# Designing an antibody Fv against SdhE

The target is the FAD assembly factor SdhE from Alphaproteobacteria.

Target sequence: MDTRRRKLKFRAWRRGFREMDLLMGSFADQYLDTYDAAQLDQFEALLDLPDWEVFAWLVGQNEVPEDDRSMVLDQLIAFKYAAQAG

Starting Fv, with the heavy (H:) and light (L:) chains each numbered sequentially: VH: EVQLVQSGAEVKKPGESLKISCKGSGYTFTDYFIGWVRQMPGKGLEWMGDISPDSGDAYYSEKFKVQVTISADKSISTAYLQWSSLKASDTAMYYCARAAEDSPHLLAYWGQGTLVTVSS VL: DIVMTQTPLSLSVTPGQPASISCRSSQSLQLPLFGTQLHWYLQKPGQSPQLLIYEVSNRFEGVPDRFSGSGSGTDFTLKISRVEAEDVGVYYCMQDAQDPETFGQGTKVEIK

Predicted complex (target, then binder):
Amino acid sequence: MDTRRRKLKFRAWRRGFREMDLLMGSFADQYLDTYDAAQLDQFEALLDLPDWEVFAWLVGQNEVPEDDRSMVLDQLIAFKYAAQAG
Amino acid sequence: EVQLVQSGAEVKKPGESLKISCKGSGYTFTDYFIGWVRQMPGKGLEWMGDISPDSGDAYYSEKFKVQVTISADKSISTAYLQWSSLKASDTAMYYCARAAEDSPHLLAYWGQGTLVTVSS
Amino acid sequence: DIVMTQTPLSLSVTPGQPASISCRSSQSLQLPLFGTQLHWYLQKPGQSPQLLIYEVSNRFEGVPDRFSGSGSGTDFTLKISRVEAEDVGVYYCMQDAQDPETFGQGTKVEIK
């Protein structure tokens, strides 16, 4: 595991409210090792957004704007629903 | 068995530097956050911050952000708490604690504590 | 920061009698997708804190069933059904629902 992935995992686990820590951190632990540079850029972009905005997308309170859609966000949304079903 | 063994008691004077240690064993050191908790004499518990030994990044509560440095050396499974210039008000017991398996910020396994006494 | 307020701050109990400790948070500790992030610790005289109860009501490993936790939202209670000599110490509630993690001020339990 390289330094970039380790730092992104730390950021994912340190959002400031625990529900986002648990969602983003668990997701990062499962997927970041499999991502290429472009996918890591997409994940980092999500971490740079306001947590309340991303959370609202994940719980279905707001629709994802077309400009904010990405393969990584689609995986994150799918990850949340799989965790809920389990 | 998960164990956190802390360095021994310290008696220091104001203005001196200090680095105390917390060595983890019985688990994969880099898999869990290590937190630091202060307990002033006769007082309650105060969360100071924590560190990811994997990334080396630390998070600090605002109260302690400029007062201490939290670091780790994953090659020897050891976390550190450090002051560049001690004050008498730093006199306290300092605990390290490891996160729970299912809750990365829940402090489940505690070291024995390091008593730091700062007096002129 | 979430403020955690415990009552009482001190409690004197006859051996074998119940004890009840209250903890109130300044905001809800409930996570919509996860459990409520309220935990209880015991610090026995001269010892490190030890985790007793996590996520309101789950006993940690090795914790006797005379310890139970309850509550929701902002109001939580730790109960000891029959206090024993080994239960003496300071009890703390703690939240990790929001950074920074915060503890209550502690409740000292003594045997009279």
């Amino acid at each position: 595991m390289d330094t970039r992935r380790r730092k992104l995992k730390f950021r994912a686990w340190r959002r400031g409210f625990r529900e986002m820590d648990l969602l983003m951190g668990s997701f990062a632990d499962q997927y970041l090792d499999t991502y290429d540079a472009a996918q890591l850029d997409q994940f980092e972009a999500l971490l740079d957004l306001p947590d309340w905005e991303v959370f609202a997308w994940l719980v279905g309170q707001n629709e994802v704007p077309e400009d904010d859609r990405s393969m990584v966000l689609d995986q994150l949304i799918a990850f949340k629903y799989a965790a809920q079903a389990g | 068995e998960v164990q956190l063994v802390q360095s021994g008691a310290e008696v220091k004077k104001p203005g001196e530097s200090l680095k105390i240690s917390c060595k983890g064993s019985g688990y994969t050191f880099t898999d869990y956050f290590i937190g630091w908790v202060r307990q002033m004499p006769g007082k309650g518990l105060e969360w100071m911050g924590d560190i990811s030994p994997d990334s080396g990044d630390a998070y600090y509560s605002e109260k302690f952000k400029v007062q201490v440095t939290i670091s780790a050396d994953k090659s020897i499974s050891t976390a550190y708490l450090q002051w560049s210039s001690l004050k008498a008000s730093d006199t306290a017991m300092y605990y390290c604690a490891r996160a729970a398996e299912d809750s990365p910020h829940l402090l489940a396994y505690w070291g024995q504590g390091t008593l730091v006494t700062v007096s002129s | 920061d979430i403020v955690m307020t415990q009552t009482p701050l001190s409690l004197s109990v006859t051996p074998g009698q119940p004890a009840s400790i209250s903890c109130r948070s300044s905001q809800s500790l409930q996570l919509p997708l996860f459990g409520t992030q309220l935990h209880w610790y015991l610090q026995k005289p001269g010892q490190s804190p030890q985790l007793l109860i996590y996520e309101v009501s789950n006993r940690f490993e090795g914790v006797p069933d005379r310890f139970s936790g309850s509550g929701s939202g902002t109001d939580f209670t730790l109960k000891i059904s029959r206090v024993e000599a080994e239960d003496v110490g300071v009890y703390y509630c703690m939240q990790d629902a929001q950074d920074p993690e915060t503890f209550g001020q502690g409740t000292k339990v003594e045997i009279k």

All structures and changes in binding described here come from computation, and none has been measured.

Round 1. Mutating H:Asp57 to Ser in CDR-H2 is predicted to weaken binding. The aspartate forms a salt bridge with the target's Lys7 and rests against its Phe10. Serine has no charge to offer the lysine, which may explain the loss, although the mutant's modelled position is too uncertain to show its contacts. The starting design remains the reference, meaning the best design so far.

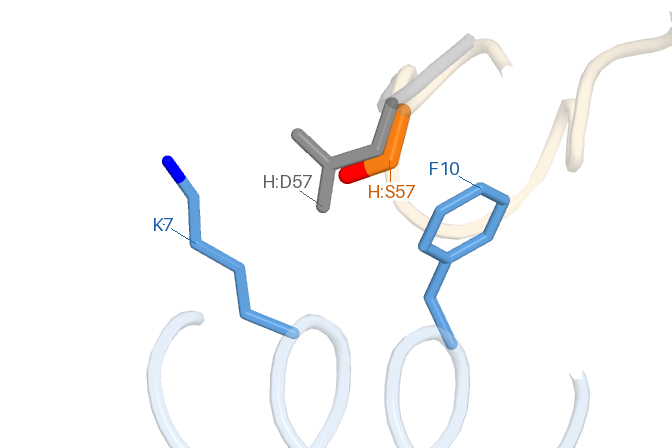
H:Asp57 to Ser beside target Lys7 and Phe10, with the old side chain in gray, the new one in orange and target residues in blue. These views use one predicted model apiece and draw its polar contacts as dashes; a bond that most other predictions lack is treated as absent in the text.

Round 2. L:Asp99 to Ser, in CDR-L3, leaves predicted binding about the same and is not kept. Salt bridges to target Arg14 and Arg18 give way to a hydrogen bond with Arg14, while the backbone hydrogen bond to target Gly16 survives. Serine also removes a negative charge from beside the target's Asp21, so reduced repulsion may offset the lost attraction.

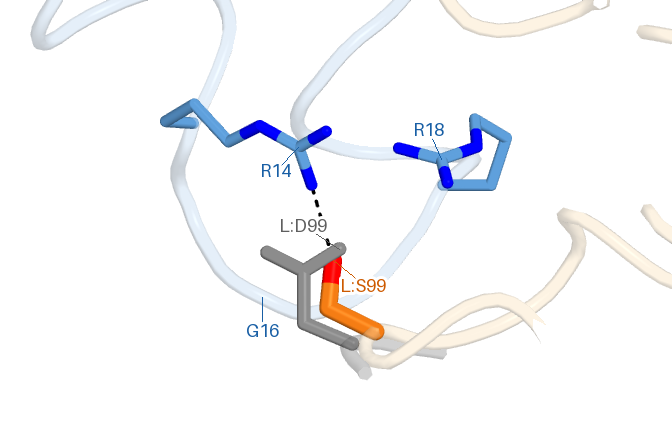
L:Asp99 to Ser, with target Arg14, Gly16 and Arg18.

Round 3. H:Asp54 to Tyr, in CDR-H2, is predicted to diminish binding, so the reference stands. The aspartate lies against target Arg6 and pairs with its positive charge. No reliable placement emerges for the mutant, but a bulky, neutral ring cannot reproduce that salt bridge.

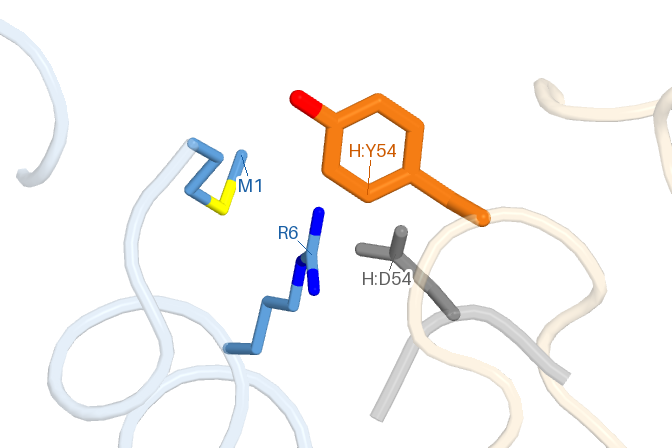
H:Asp54 to Tyr, with target Met1 and Arg6.

Round 4. Changing H:Asp57 to Trp is predicted to weaken binding and is set aside. An indole could in principle stack on target Phe10, but the model is too uncertain to support that idea. As with serine, the charge that pairs with target Lys7 is gone.

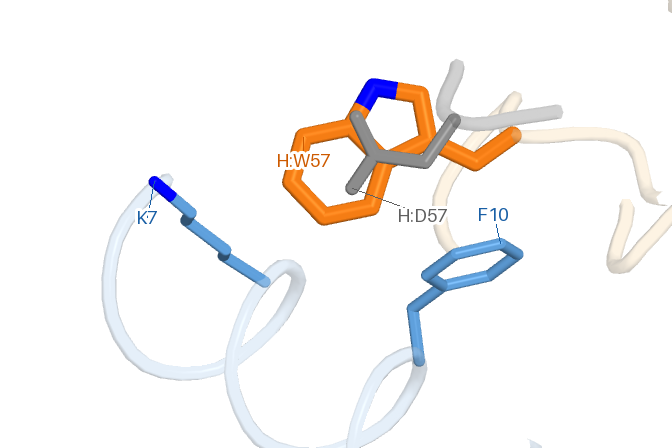
H:Asp57 to Trp, with target Lys7 and Phe10.

Round 5. With H:Asp57 to Thr, binding is predicted to diminish, and the aspartate stays. Threonine is polar and close to aspartate in size, which suggests that those properties cannot replace the salt bridge to target Lys7. Its own contacts remain unresolved.

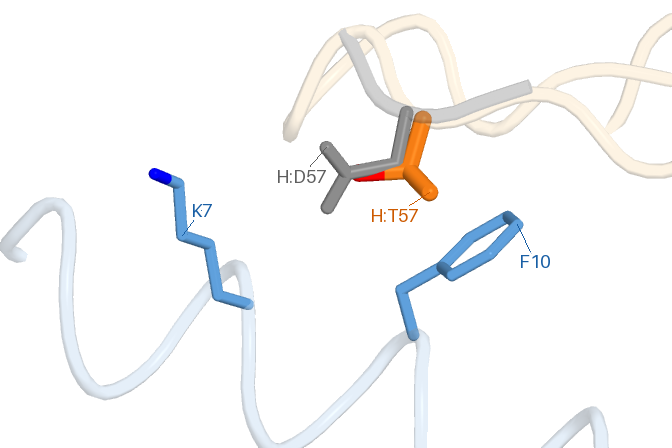
H:Asp57 to Thr, with target Lys7 and Phe10.

Round 6. H:Tyr59 to Asp, also in CDR-H2, is predicted to weaken binding and is dropped. The tyrosine leans on target Arg14. An acid might seem a natural partner for that arginine, but H:Asp50 and L:Asp99 already pair with it. The mutation may sacrifice packing only to crowd negative charges together, though there is no dependable structure to confirm this.

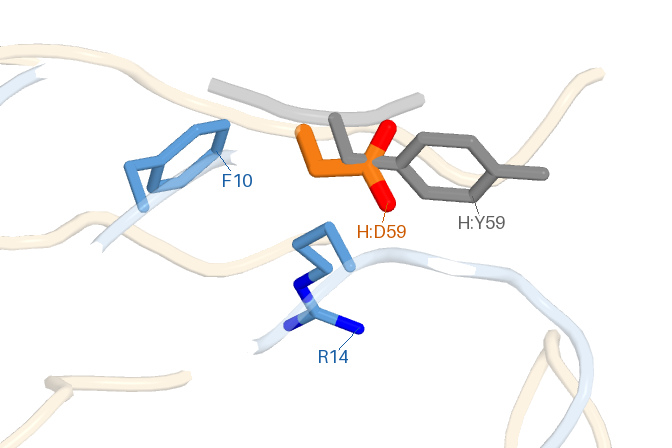
H:Tyr59 to Asp, with target Phe10 and Arg14.

Round 7. H:Tyr59 to Trp makes little difference to predicted binding, and the reference is unchanged. Tryptophan sits against target Arg14 as tyrosine does, so the larger ring appears to do the same job without adding anything.

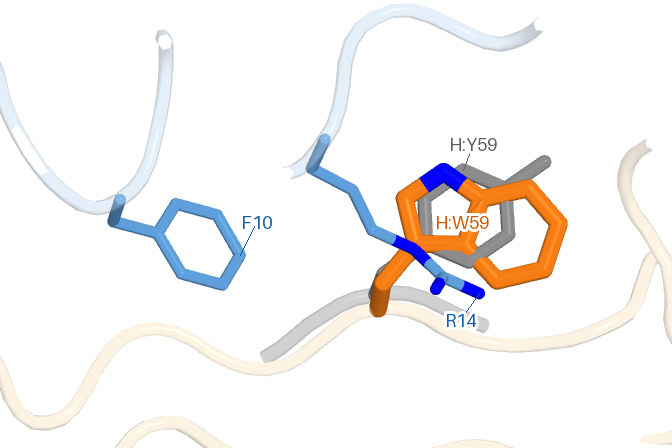
H:Tyr59 to Trp, with target Phe10 and Arg14.

Round 8. After H:Tyr59 to Leu, predicted binding holds roughly steady, and tyrosine is retained. Leucine also maintains the contact with target Arg14. Taken together, the variants suggest that this position needs a sizeable nonpolar surface, which does not have to be aromatic.

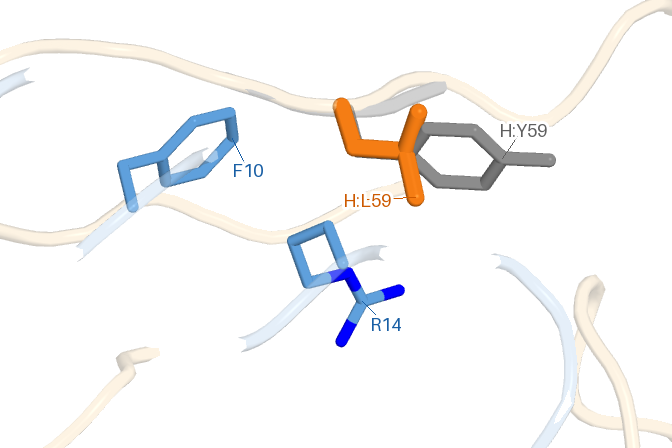
H:Tyr59 to Leu, with target Phe10 and Arg14.

Round 9. H:Asp57 to Leu is predicted to diminish binding and is discarded. Leucine resembles aspartate in shape and might suit target Phe10, but it cannot form a salt bridge with Lys7, and the mutant's placement is uncertain. Since Ser, Trp, Thr and Leu all fall short, the missing charge is the simplest shared explanation.

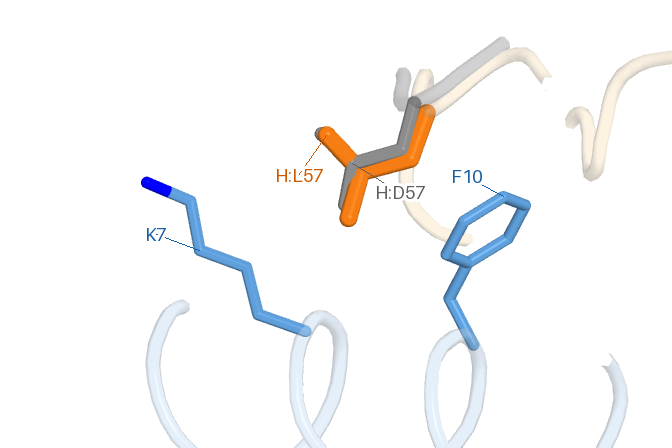
H:Asp57 to Leu, with target Lys7 and Phe10.

Round 10. Switching H:Asp54 to Gln is predicted to weaken binding, leaving the reference as it is. Glutamine can make hydrogen bonds, but lacks the charge that aspartate presents to target Arg6. The new contacts cannot be read with confidence, yet this result and the tyrosine result both point to the value of the salt bridge.

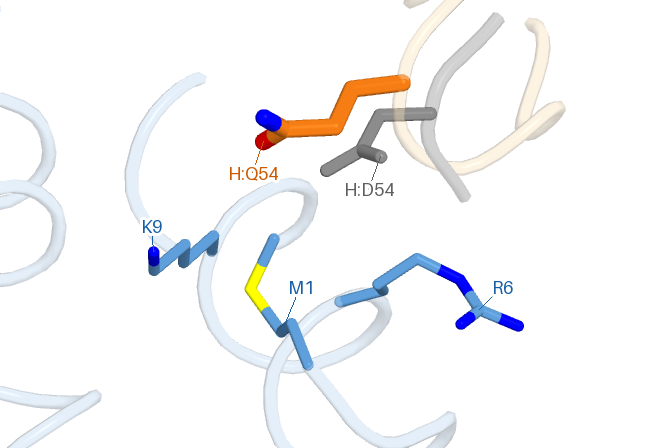
H:Asp54 to Gln, with target Met1, Arg6 and Lys9.

Round 11. L:Ala97 to Val, in CDR-L3, is predicted to leave binding essentially unchanged and is not adopted. Both residues make a backbone-to-backbone hydrogen bond with target Arg18, which may be why the swap matters so little. Nearby, L:Asp96 settles against Arg18 and L:Asp99 is no longer close to target Asp21, with no evident net benefit.

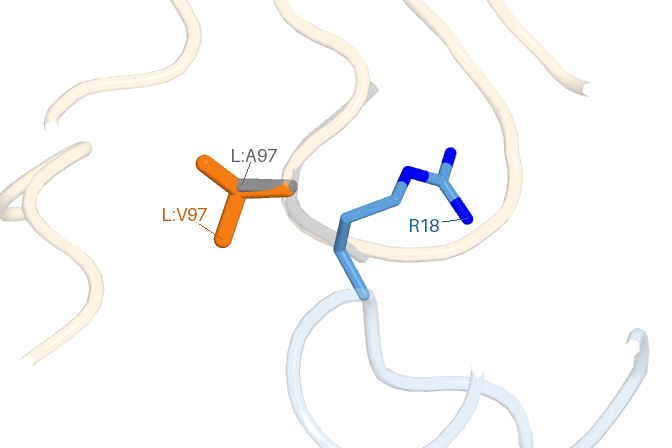
L:Ala97 to Val, with target Arg18.

Round 12. L:Gln37 to Tyr, in CDR-L1, is predicted to strengthen binding and gives the new reference. Glutamine only grazes target Arg18, whereas tyrosine lies against Arg18, Glu19 and Leu22 on a target helix and hydrogen-bonds to Glu19. A ring tipped with a hydroxyl plausibly suits this mix of nonpolar surface and charged groups.

The loop's other contacts shift too. L:Phe34 gains a backbone hydrogen bond to target Glu19, and L:Pro32 trades Glu19 for target Phe55. Meanwhile, L:Leu31 and L:Leu33 lose their packing against target Arg18 and Lys80, respectively.

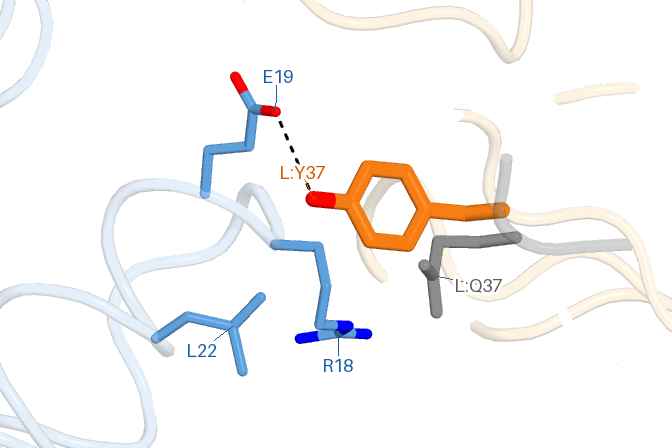
L:Gln37 to Tyr, with target Arg18, Glu19 and Leu22.

Round 13. Mutating H:His105 to Gln in CDR-H3 is predicted to boost binding, and it joins L:Tyr37 in the reference. Histidine hydrogen-bonds to the target's Arg14, Arg18, Asp21 and Trp13 backbone, and presses against Arg18 and Asp21. Glutamine keeps only the Trp13 bond and the Arg18 packing. Elsewhere, H:Phe33 gains contact with target Arg14, while L:Leu33 loses contact with target Leu23. A flexible amide may fit this charged patch more comfortably, but the contacts alone do not explain the gain.

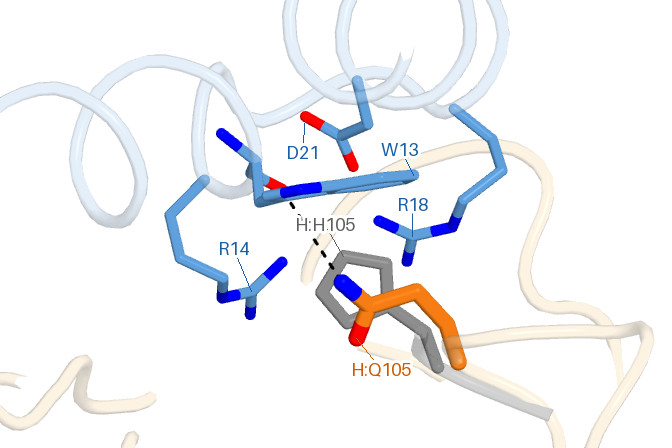
H:His105 to Gln, with target Trp13, Arg14, Arg18 and Asp21.

Round 14. H:Tyr32 to Phe, in CDR-H1, has no appreciable effect on predicted binding and is left out. Neither ring makes consistent contact with the target, so the hydroxyl probably has little to contribute to the interface.

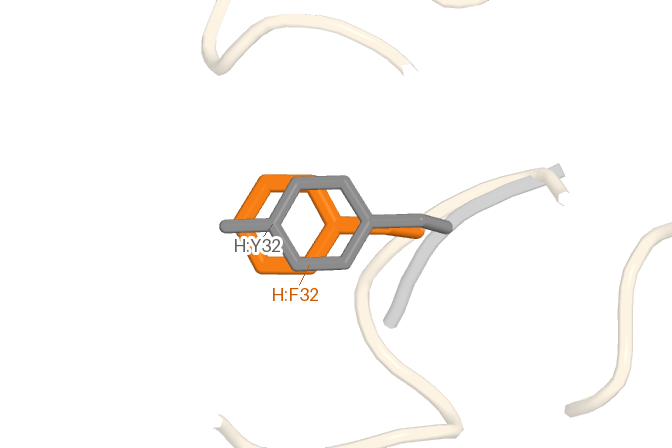
H:Tyr32 to Phe, with no target residue near enough to be drawn.

Round 15. L:Asp96 to Ile, in CDR-L3, is predicted to weaken binding sharply and is rejected. The residue's backbone hydrogen bond to target Arg18 persists. H:Phe33 shifts from target Arg14 to Trp13, L:Leu33 regains target Lys80, and L:Glu101 forms a salt bridge with Arg14. These changes do not account for so large a drop. Aspartate may support the loop's shape or attract the nearby arginines in a way that a branched hydrophobic residue cannot.

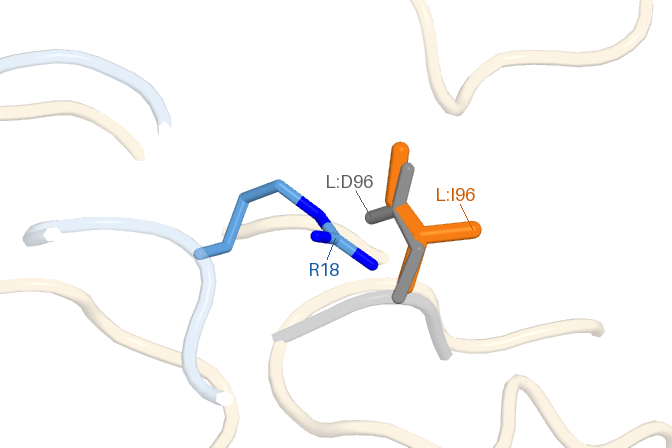
L:Asp96 to Ile, with target Arg18.

Round 16. Changing L:Leu31 to Gly in CDR-L1 is predicted to strengthen binding, and the mutation is carried into the reference. Leucine rests on target Glu19, while glycine hardly reaches it, and L:Leu33 also stops packing there. Lost contacts are no obvious reason for a gain. Glycine may give the loop more freedom, or leave room around a carboxylate that prefers polar partners.

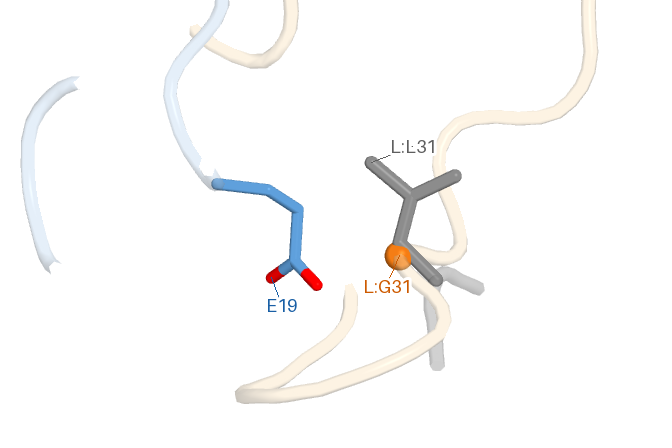
L:Leu31 to Gly, with target Glu19.

Round 17. With L:Phe34 to Lys, in CDR-L1, binding is predicted to diminish greatly, so phenylalanine stays. The backbone hydrogen bond to target Glu19 remains, but the ring's packing against Glu19, Leu22 and Leu23 disappears, and lysine forms no salt bridge in return. L:Pro32 also loses contact with Glu19, and H:Phe33 with target Arg14. L:Leu33 and L:Gly35 gain contacts with Glu19, and L:Asp96 gains a salt bridge to target Arg18, but these apparently cannot make up for uncovering the target's leucines.

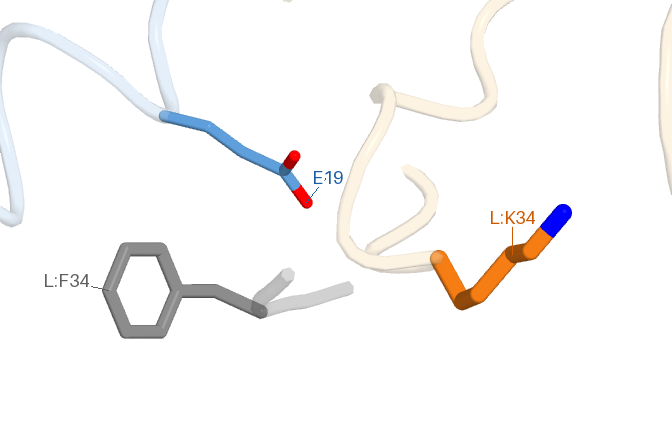
L:Phe34 to Lys beside target Glu19, with the old binder superimposed on the new pose.

The best design overall combines L:Gln37 to Tyr, H:His105 to Gln and L:Leu31 to Gly. It is predicted to bind far more strongly than the starting Fv, and its interface is modelled with moderate confidence.

Final sequence: VH: EVQLVQSGAEVKKPGESLKISCKGSGYTFTDYFIGWVRQMPGKGLEWMGDISPDSGDAYYSEKFKVQVTISADKSISTAYLQWSSLKASDTAMYYCARAAEDSPQLLAYWGQGTLVTVSS VL: DIVMTQTPLSLSVTPGQPASISCRSSQSLQGPLFGTYLHWYLQKPGQSPQLLIYEVSNRFEGVPDRFSGSGSGTDFTLKISRVEAEDVGVYYCMQDAQDPETFGQGTKVEIK

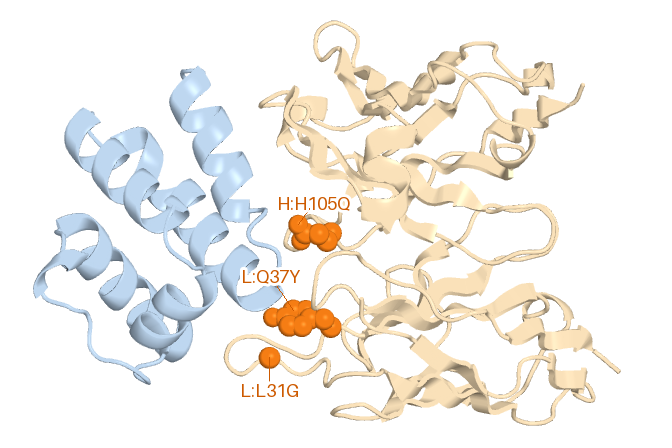
The whole final complex, with the target in pale blue, the binder in pale orange and side chains that differ from the start as orange spheres.

So what does SdhE want from a binder? Along its basic face, the predictions favor well-placed acids. H:Asp54 pairs with target Arg6 and H:Asp57 with Lys7, and every neutral replacement tried at either site lowers predicted binding. H:Asp50 pairs with target Arg14 and H:Phe33 covers Phe10 and Arg14, though neither is tested by mutation. At H:59, Tyr, Trp or Leu can supply the packing against Arg14.

Around target Arg18, the predictions favor Gln over His at H:105 and strongly favor Asp over Ile at L:96, while L:97 tolerates Val and L:99 tolerates Ser. Further along that helix, at Glu19, Leu22 and Leu23, they favor aromatic rings at L:34 and L:37, hydrogen bonds to Glu19, and a small Gly at L:31.

The changes to avoid, on these predictions, are neutralizing H:Asp54 or H:Asp57, putting a hydrophobic side chain such as Ile at L:96, and trading the packing at H:59 or L:34 for a charge simply because the target has an opposite charge nearby.